# Replacements in a nanobody against a Clostridium MmcQ/YjbR family protein

The target is a predicted DNA-binding protein of the MmcQ/YjbR family from Clostridium.

Target sequence: MDLNEIKQYCHNKKGVSDKFPFDDETLTIKVGSRMFLLTNIRSSVLKISLKCEPLFSIDLRRDYKAVEPGYHLNKKHWNTVTVGEDVDDDKIKFLIDMSYDLAFKGLKKSEKLEILNDL

Starting nanobody (VHH), numbered sequentially along the chain: QVQLVESGGGLVQAGGSLRLSCAASGFTFSLDPFAWFRRAPGKEREFVAAINASGSSTFYTDSVKGRFTISRDHAKNTVSLQMNSLRPEDTAVYYCATVLDESIEFYWGQGTRVTVSA

Computed backbone of the complex, before any changes:
Amino acid sequence: MDLNEIKQYCHNKKGVSDKFPFDDETLTIKVGSRMFLLTNIRSSVLKISLKCEPLFSIDLRRDYKAVEPGYHLNKKHWNTVTVGEDVDDDKIKFLIDMSYDLAFKGLKKSEKLEILNDL
Amino acid sequence: QVQLVESGGGLVQAGGSLRLSCAASGFTFSLDPFAWFRRAPGKEREFVAAINASGSSTFYTDSVKGRFTISRDHAKNTVSLQMNSLRPEDTAVYYCATVLDESIEFYWGQGTRVTVSA
């Protein structure tokens, strides 16, 4: 998968928006008010930072060379994944899905209802 | 209150099959991802399989891929692990887990024991 395919996969989900809240090179993809994917759009190597449960993160970091502690993020709850290494596209999609689900879970009840009711 | 109850464990011969079930209650089932972990005797817990909130996407550790299938039933509030072609190294206590809130930490069931004999 490339950056455009990843962005499209994220935007097929409800409540998703793109922002550059920190600088002009860090793309942040959000559900409602919460981030679930970050990437540097100027890097020659595609790396995406995703929310993940800490115990699952331990196994991922052990088992996959591509999976590292999150850069400039809470390393307990974020991984940085290098795309195009030992994590295939189906696994990338799952990790994106988990990050989205975790970010959605952290939304205020009113935001959750607004997103779920969006027709 | 949140409850996860695993069932379906037991003793099986190598090459056999078991289906584990995780009954979930006390939260909005359809909004949460689920995972199965296992702990073998004398080893640390390890990840087995996970399924996203909608059930559209799954992730398997390499040693079980092609043999195990995770699934969920939103109507029954259950998550299942179909285990085929079982091997002695699959012997473990299997735990169902989910993330309940913004803490992003797994909430665990009590576990179900699976023993695979040669």

All structures and binding outcomes here are computed predictions, with no experimental measurement behind them.

## Asp32Ser

Replacing Asp32 in the binder's CDR1 with serine is predicted to weaken binding greatly. The aspartate forms a salt bridge with target Lys105, which a neutral serine cannot reproduce. The starting design may depend on that attraction, but the variant cannot be placed reliably on the target, so its contacts are unknown. The starting design remains the incumbent, the best so far.

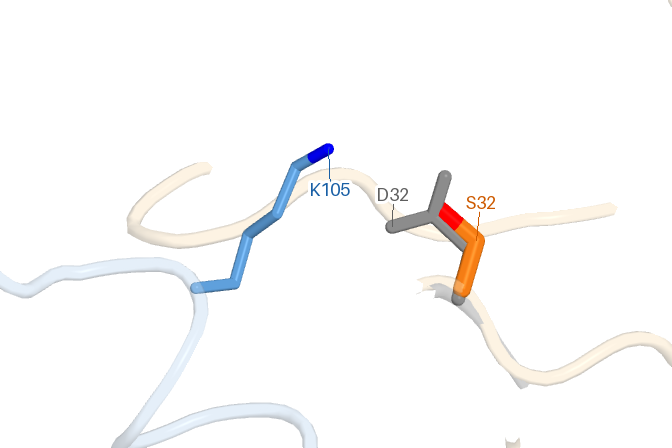
Asp32Ser is overlaid on the incumbent's pose beside target Lys105, with the old side chain gray, the new one orange and the target blue. Throughout, dashed lines are the polar contacts of just the one model drawn; the text follows the consensus of the predictions, so the two can differ.

## Glu102Tyr

Glu102Tyr, in CDR3, scores far below the incumbent. The glutamate only grazes target Arg34, Lys105 and Gly106, and the variant has no dependable modelled complex. Such light contacts explain little, although a negative charge may suit these basic neighbors better than a bulky ring does.

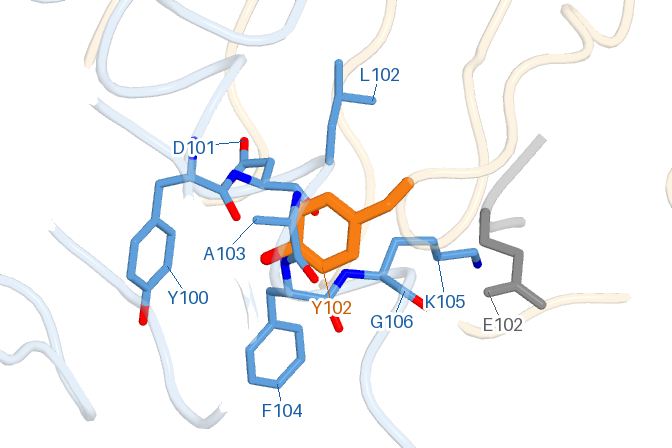
Glu102Tyr is laid onto the incumbent's pose next to target residues Tyr100 through Gly106.

## Leu31Phe

The CDR1 replacement Leu31Phe is predicted to be neutral. Leucine brushes target Phe104, whereas phenylalanine rests against target Leu116. Elsewhere, binder Lys65 loses its salt bridge to target Asp88. The new hydrophobic contact brings no net advantage, and the binder keeps Leu31.

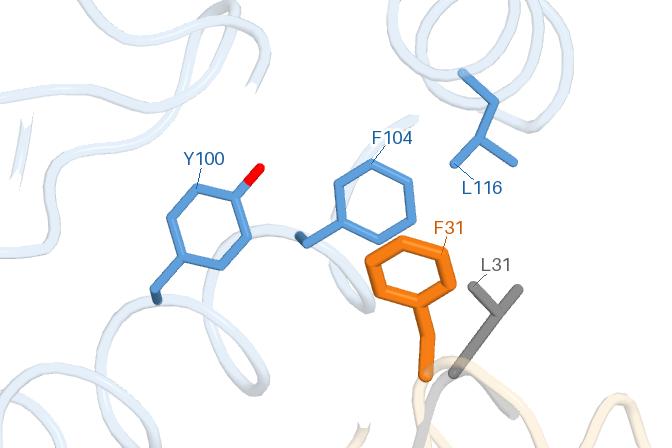
Leu31Phe is shown with target Tyr100, Phe104 and Leu116.

## Ala50Gly

Ala50Gly, in CDR2, brings a large predicted loss. The alanine methyl group sits against Phe94 on a target helix. Glycine removes that group and makes the backbone more flexible, and either effect could explain why the variant finds no convincing binding position.

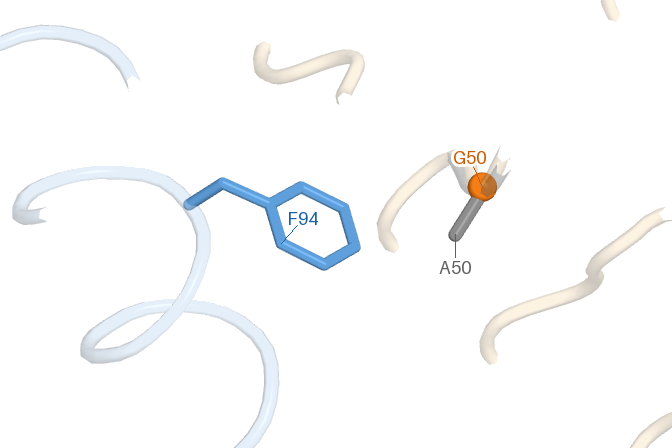
Ala50Gly is superimposed on the incumbent's pose beside target Phe94.

## Pro33Leu and Ser57Asn

Together, Pro33Leu in CDR1 and Ser57Asn in CDR2 come out ahead in the prediction. Proline scarcely reaches target Met98 and Asp101, while leucine packs against target Met98 and Leu102. Asparagine keeps serine's contact with target Phe94 and its hydrogen bond to target Asp97. Binder residues 52 and 57 both stop packing against that aspartate, and binder Lys65 loses its salt bridge.

Better coverage of a hydrophobic patch by leucine is a plausible explanation, though this variant alone cannot separate the replacements. Both are carried into the new incumbent.

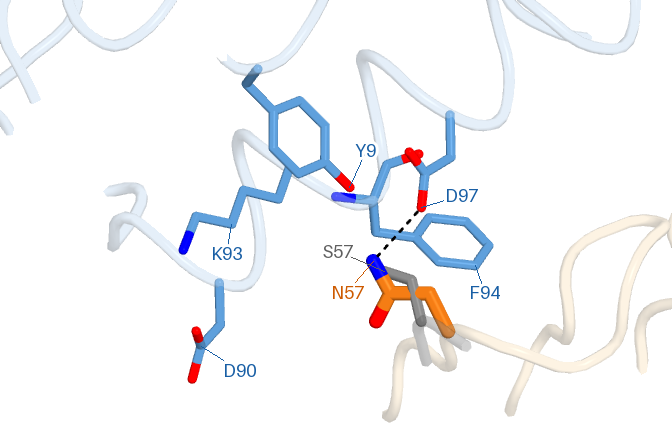
Ser57Asn appears among target Tyr9, Asp90, Lys93, Phe94 and Asp97.

## Phe59Tyr

Phe59Tyr, in CDR2, is predicted to be strongly deleterious. The phenylalanine lies in a largely hydrophobic pocket formed by target Phe56, Leu60, Tyr64, Lys91, Phe94 and Leu95. The variant's placement is uncertain, but a likely difficulty is the added hydroxyl, which needs room and is costly to remove from water.

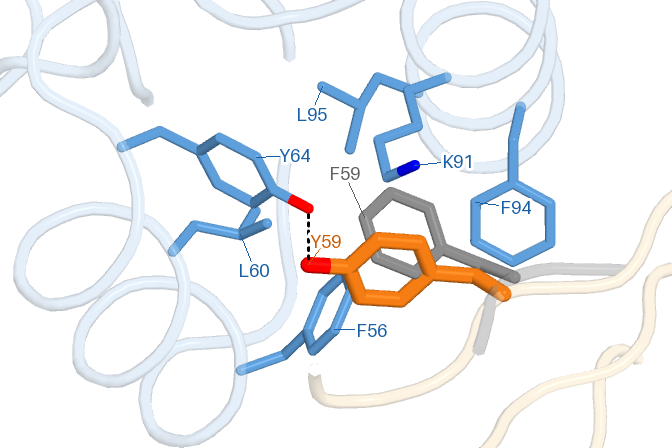
Phe59Tyr is drawn with target Phe56, Leu60, Tyr64, Lys91, Phe94 and Leu95.

## Ile51Tyr

With Ile51Tyr in CDR2, the variant scores below the incumbent. Both side chains make only marginal contact with target Phe94, so the effect is probably indirect. Binder Asn52 shifts its hydrogen bond from target Asp97 to target Asp101, and binder Asp32 loses its salt bridge. New contacts from binder Asn57 to target Tyr9 and from binder Val99 to target Lys105 apparently do not compensate.

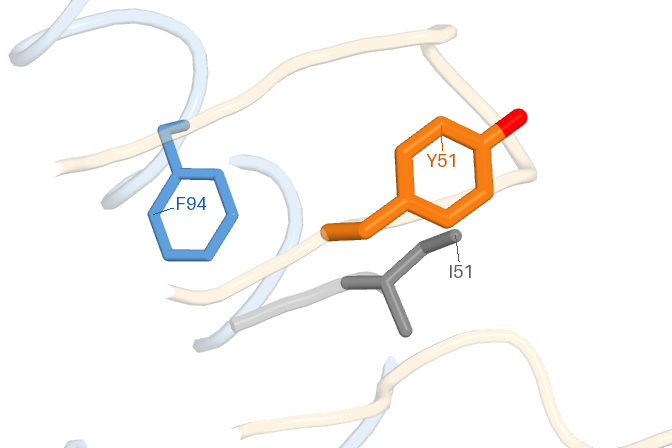
Ile51Tyr is seen beside target Phe94.

## Phe59Ala and Phe106Leu

Combining Phe59Ala in CDR2 with Phe106Leu in CDR3 is predicted to weaken binding severely. In the incumbent, Phe59 fills the target's hydrophobic pocket, and Phe106 lies against target Glu53 while hydrogen bonding to it through the backbone. No reliable complex emerges for the variant. Removing both rings probably sacrifices packing, but the cost of each is unknown.

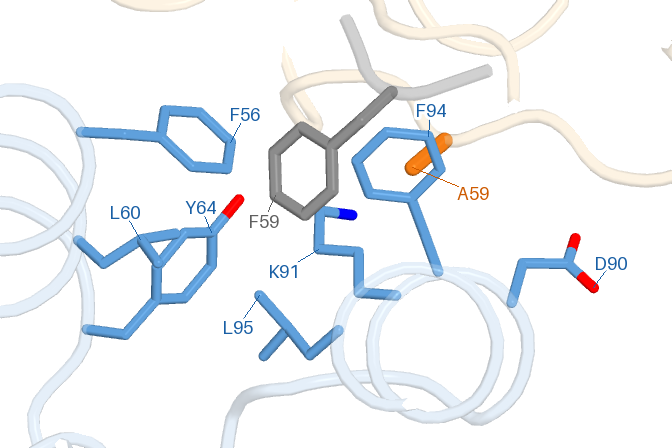
Phe59Ala is shown with target residues including Phe56, Leu60, Tyr64 and Phe94.

## Ile104Val and Phe106Tyr

The CDR3 pair Ile104Val and Phe106Tyr falls far behind in the prediction. Binder Ile104 contacts target His77 and Leu102, and valine shortens that reach. Tyrosine adds a polar group to the ring beside target Glu53. Both replacements look conservative, and without a trustworthy structure neither can be singled out.

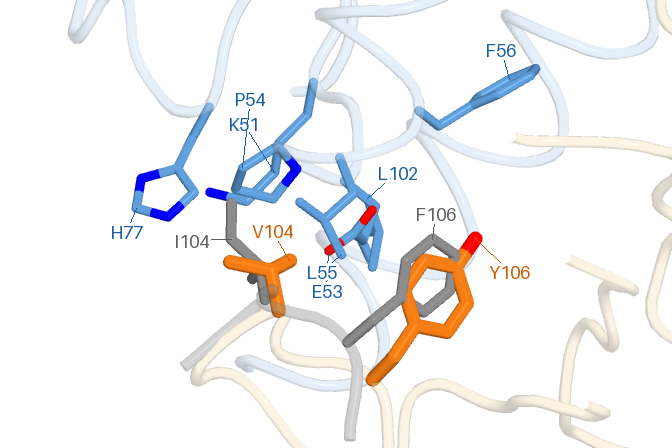
Ile104Val and Phe106Tyr appear with target residues including Glu53, Leu55, His77 and Leu102.

## Asn57Trp

A large predicted loss follows from Asn57Trp in CDR2. Asparagine touches target Phe94 and hydrogen bonds to target Asp97. The variant's binding position is unresolved, but tryptophan is plausibly too large to make the same close approach to this helix.

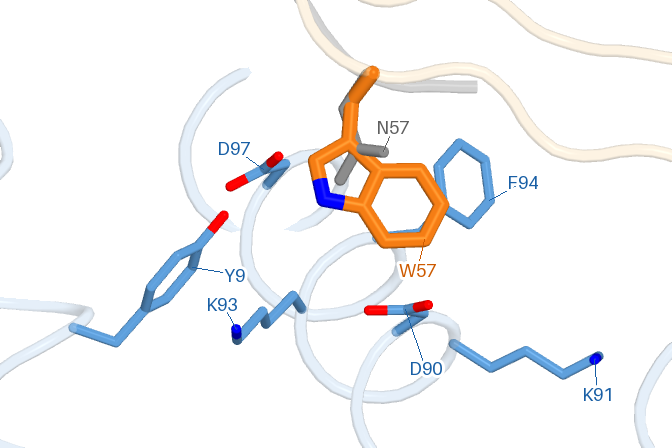
Asn57Trp is drawn near target Tyr9, Lys93, Phe94 and Asp97.

## Asp32Ser alongside Leu33 and Asn57

Asp32Ser, now made in an incumbent carrying Leu33 and Asn57, is predicted to strengthen binding greatly. Serine exchanges the salt bridge to target Lys105 for a hydrogen bond. Binder Leu31 gains a backbone hydrogen bond to the same lysine and packs against target Leu116, while binder Leu33 reaches target Asp101. Binder Asn57 loses its packing against target Phe94.

The same replacement gives a large predicted loss in the starting design, so its effect depends on context. With leucine next door in place of proline, the smaller serine may let CDR1 settle closer to the target. This variant becomes the incumbent.

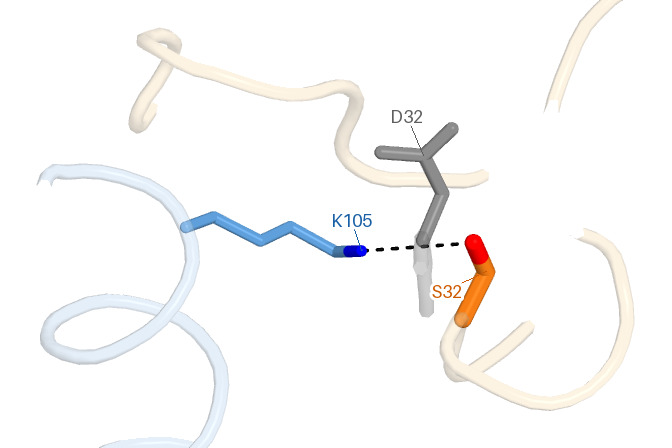
Asp32Ser is shown next to target Lys105.

## Ala50Asp and Asn52Arg

Ala50Asp with Asn52Arg, both in CDR2, scores far below the incumbent. Both original residues lie against target Phe94, and the asparagine also contacts and hydrogen bonds to target Asp97. The variant cannot be positioned with confidence. Arginine could in principle pair with the target aspartate, but its bulk, or a carboxylate pressed against the aromatic ring, may outweigh that.

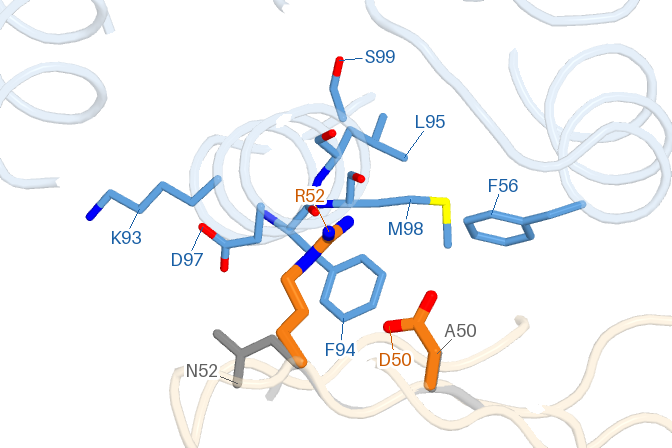
Ala50Asp and Asn52Arg are overlaid on the incumbent's pose near target Phe56, Phe94, Asp97 and Met98.

## Thr58Ser and Phe106Tyr

Thr58Ser in CDR2 and Phe106Tyr in CDR3 are together predicted to be strongly deleterious. Binder residue 58 only skims target Phe94 in either form. The tyrosine hydrogen bonds to target Glu53 and packs against it and target Leu55.

Other contacts shift both ways: binder Leu33 gains target Leu102, for example, but framework Phe37 loses target Phe56 and binder Leu31 loses its backbone hydrogen bond. These exchanges do not clearly explain so large a drop. Both variants containing Phe106Tyr fare badly, although neither isolates it.

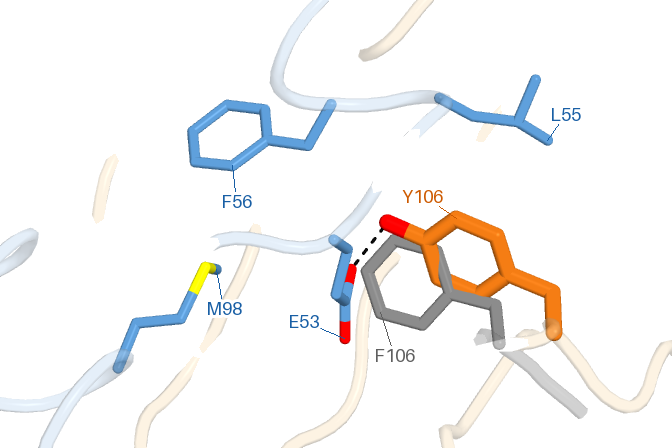
Phe106Tyr is seen with target Glu53, Leu55, Phe56 and Met98.

## Phe59Tyr alongside Ser32

In the incumbent carrying Ser32, Phe59Tyr comes out behind in the prediction. Tyrosine hydrogen bonds to target Tyr64 and still contacts target Phe56, Lys91 and Phe94, but packing against target Leu60, Tyr64 and Leu95 disappears. Binder Phe37 also loses target Phe56. The new hydrogen bond seems a poor trade for a snug hydrophobic fit, consistent with the earlier result for this replacement.

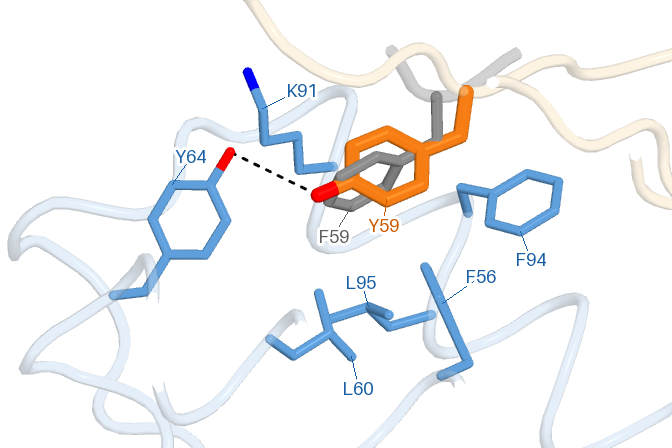
Phe59Tyr appears among target Phe56, Leu60, Tyr64, Lys91, Phe94 and Leu95.

## Asn57Ser

Asn57Ser restores the original CDR2 residue and yields a predicted gain. Serine gives up asparagine's hydrogen bond to target Tyr9, keeps the one to target Asp97 and recovers packing against target Phe94. Binder Ala53 gains a backbone hydrogen bond to target Asp101. In CDR1, Leu31 trades its backbone hydrogen bond for contact with target Phe104, and Leu33 trades target Asp101 for target Leu102.

The smaller side chain may allow both loops to sit more favorably along the helix. This variant becomes the incumbent, retaining Ser32 and Leu33.

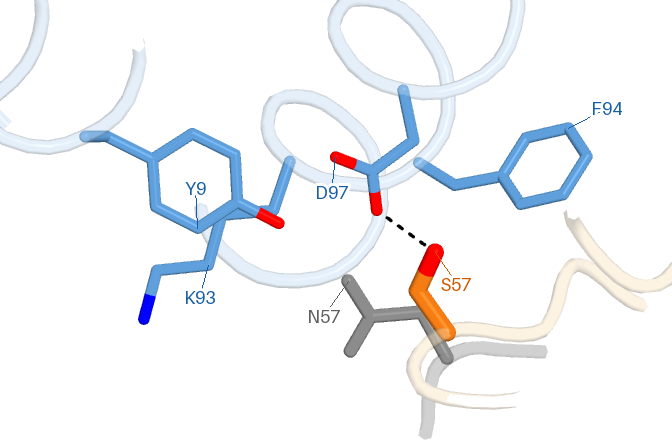
Asn57Ser is shown with target Tyr9, Lys93, Phe94 and Asp97.

## Asn52Ser and Glu105Lys

Asn52Ser in CDR2 with Glu105Lys in CDR3 leaves predicted binding about the same. Binder Ser52 contacts target Phe94 and Asp97 without asparagine's hydrogen bond, though binder Ser56 now bonds to that aspartate. The new lysine loses glutamate's packing against target Pro54 and hardly reaches target Glu53.

Binder Asp101 loses its salt bridges to target Lys105 and Lys112, while binder Glu102 swaps a backbone hydrogen bond with target Lys105 for a salt bridge with target Arg34. The changes appear to offset one another, and the incumbent stays.

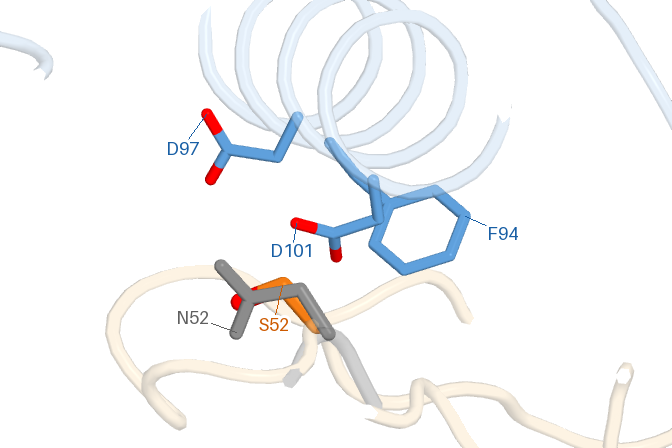
Asn52Ser is drawn beside target Phe94, Asp97 and Asp101.

## Asp101Glu and Glu105His

The CDR3 replacements Asp101Glu and Glu105His are predicted to weaken binding. Histidine preserves the contact with target Pro54. Binder Asp101 forms salt bridges with both target Lys105 and Lys112, whereas the longer glutamate keeps only the second. Binder Ser32 also loses its hydrogen bond to target Lys105, although binder Leu31 gains one through the backbone. Poorer engagement of this lysine may contribute, but neither replacement is tested alone.

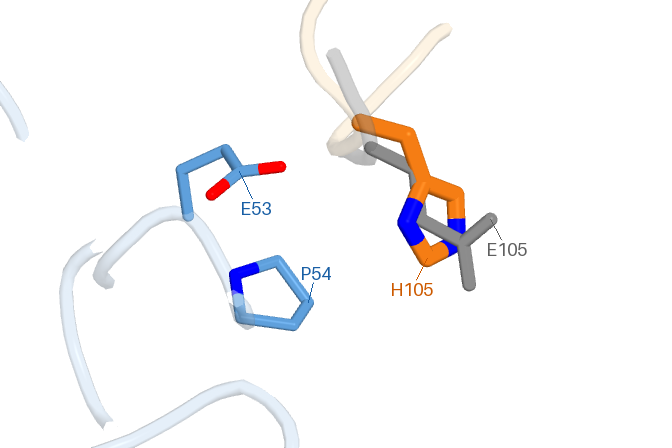
Glu105His is seen next to target Glu53 and Pro54.

## Ser32Gln and Phe106His

Ser32Gln in CDR1 plus Phe106His in CDR3 produces a large predicted loss. Glutamine fails to keep the hydrogen bond to target Lys105, and histidine contacts target Leu55 instead of Glu53. Binder Leu31 loses target Phe104 and Leu116, and binder Leu33 loses target Leu102. Both loops seem less well seated, despite new contacts such as a salt bridge from binder Asp62 to target Lys91.

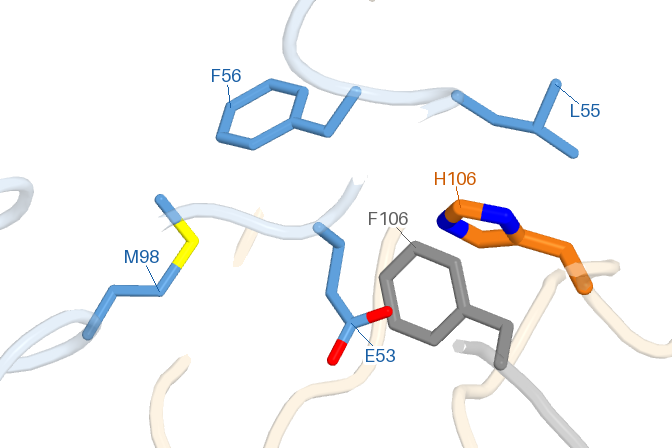
Phe106His appears with target Glu53, Leu55, Phe56 and Met98.

## Ser57Ile and Leu100Asp

The variant with Ser57Ile in CDR2 and Leu100Asp in CDR3 scores far below the incumbent. Isoleucine lies against target Lys93 and Phe94 but has no hydroxyl to offer target Asp97. Aspartate, like the leucine before it, only grazes target Lys105 and forms no salt bridge. Binder Ala53 loses its backbone hydrogen bond, and both CDR1 leucines lose some packing. The missing polar contacts may matter, though either replacement could be responsible.

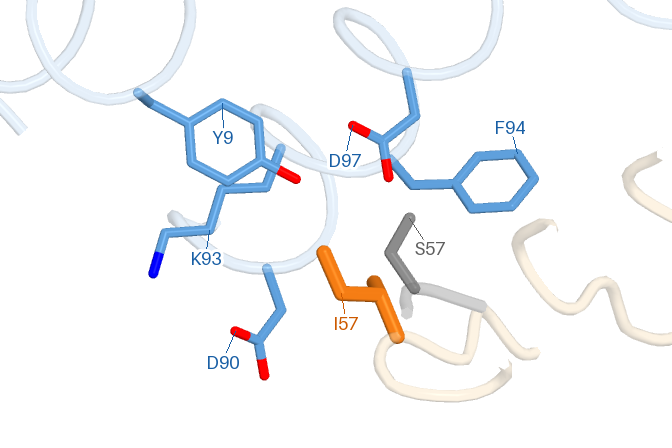
Ser57Ile is shown among target Tyr9, Asp90, Lys93, Phe94 and Asp97.

## The resulting design and what the target favors

The best design overall carries Asp32Ser and Pro33Leu. It scores far above the starting nanobody, and its interface is predicted with confidence. Only Pro33Leu distinguishes it from the poorly scoring first variant, so the predicted benefit of Ser32 depends on that neighboring replacement.

Final sequence: QVQLVESGGGLVQAGGSLRLSCAASGFTFSLSLFAWFRRAPGKEREFVAAINASGSSTFYTDSVKGRFTISRDHAKNTVSLQMNSLRPEDTAVYYCATVLDESIEFYWGQGTRVTVSA

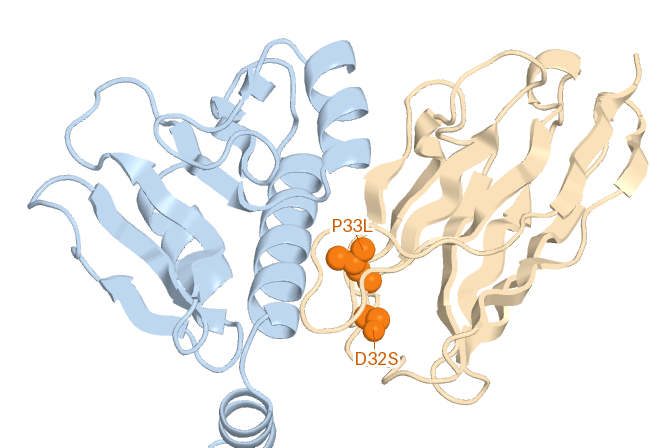
The final complex has the target in pale blue and the binder in pale orange, with the side chains from Asp32Ser and Pro33Leu as orange spheres.

The predictions favor a hydrophobic center, with binder Phe59 in the pocket around target Phe56, Leu60 and Leu95, and a small nonpolar Ala50 against target Phe94. Binder Leu33, Val99 and Ile104 gather around target Leu102, and binder Phe106 lies against target Glu53. Framework Phe37, Phe47 and Trp108 add aromatic contacts around target Leu55 and Phe56, although no variant tests them.

Around this center, the predictions favor short polar side chains: binder Ser57 for target Asp97, Ser32 (when paired with Leu33) for target Lys105, and binder Asp101 between target Lys105 and Lys112. Binder position 31 accepts either leucine or phenylalanine, and Asn52Ser with Glu105Lys is tolerated.

In the binder, the predictions argue against tyrosine at 51, 59 or 102, glycine at 50 and tryptophan at 57. They also disfavor every variant that replaces Phe106 or puts charges at 50 and 52, though that evidence comes only from paired replacements.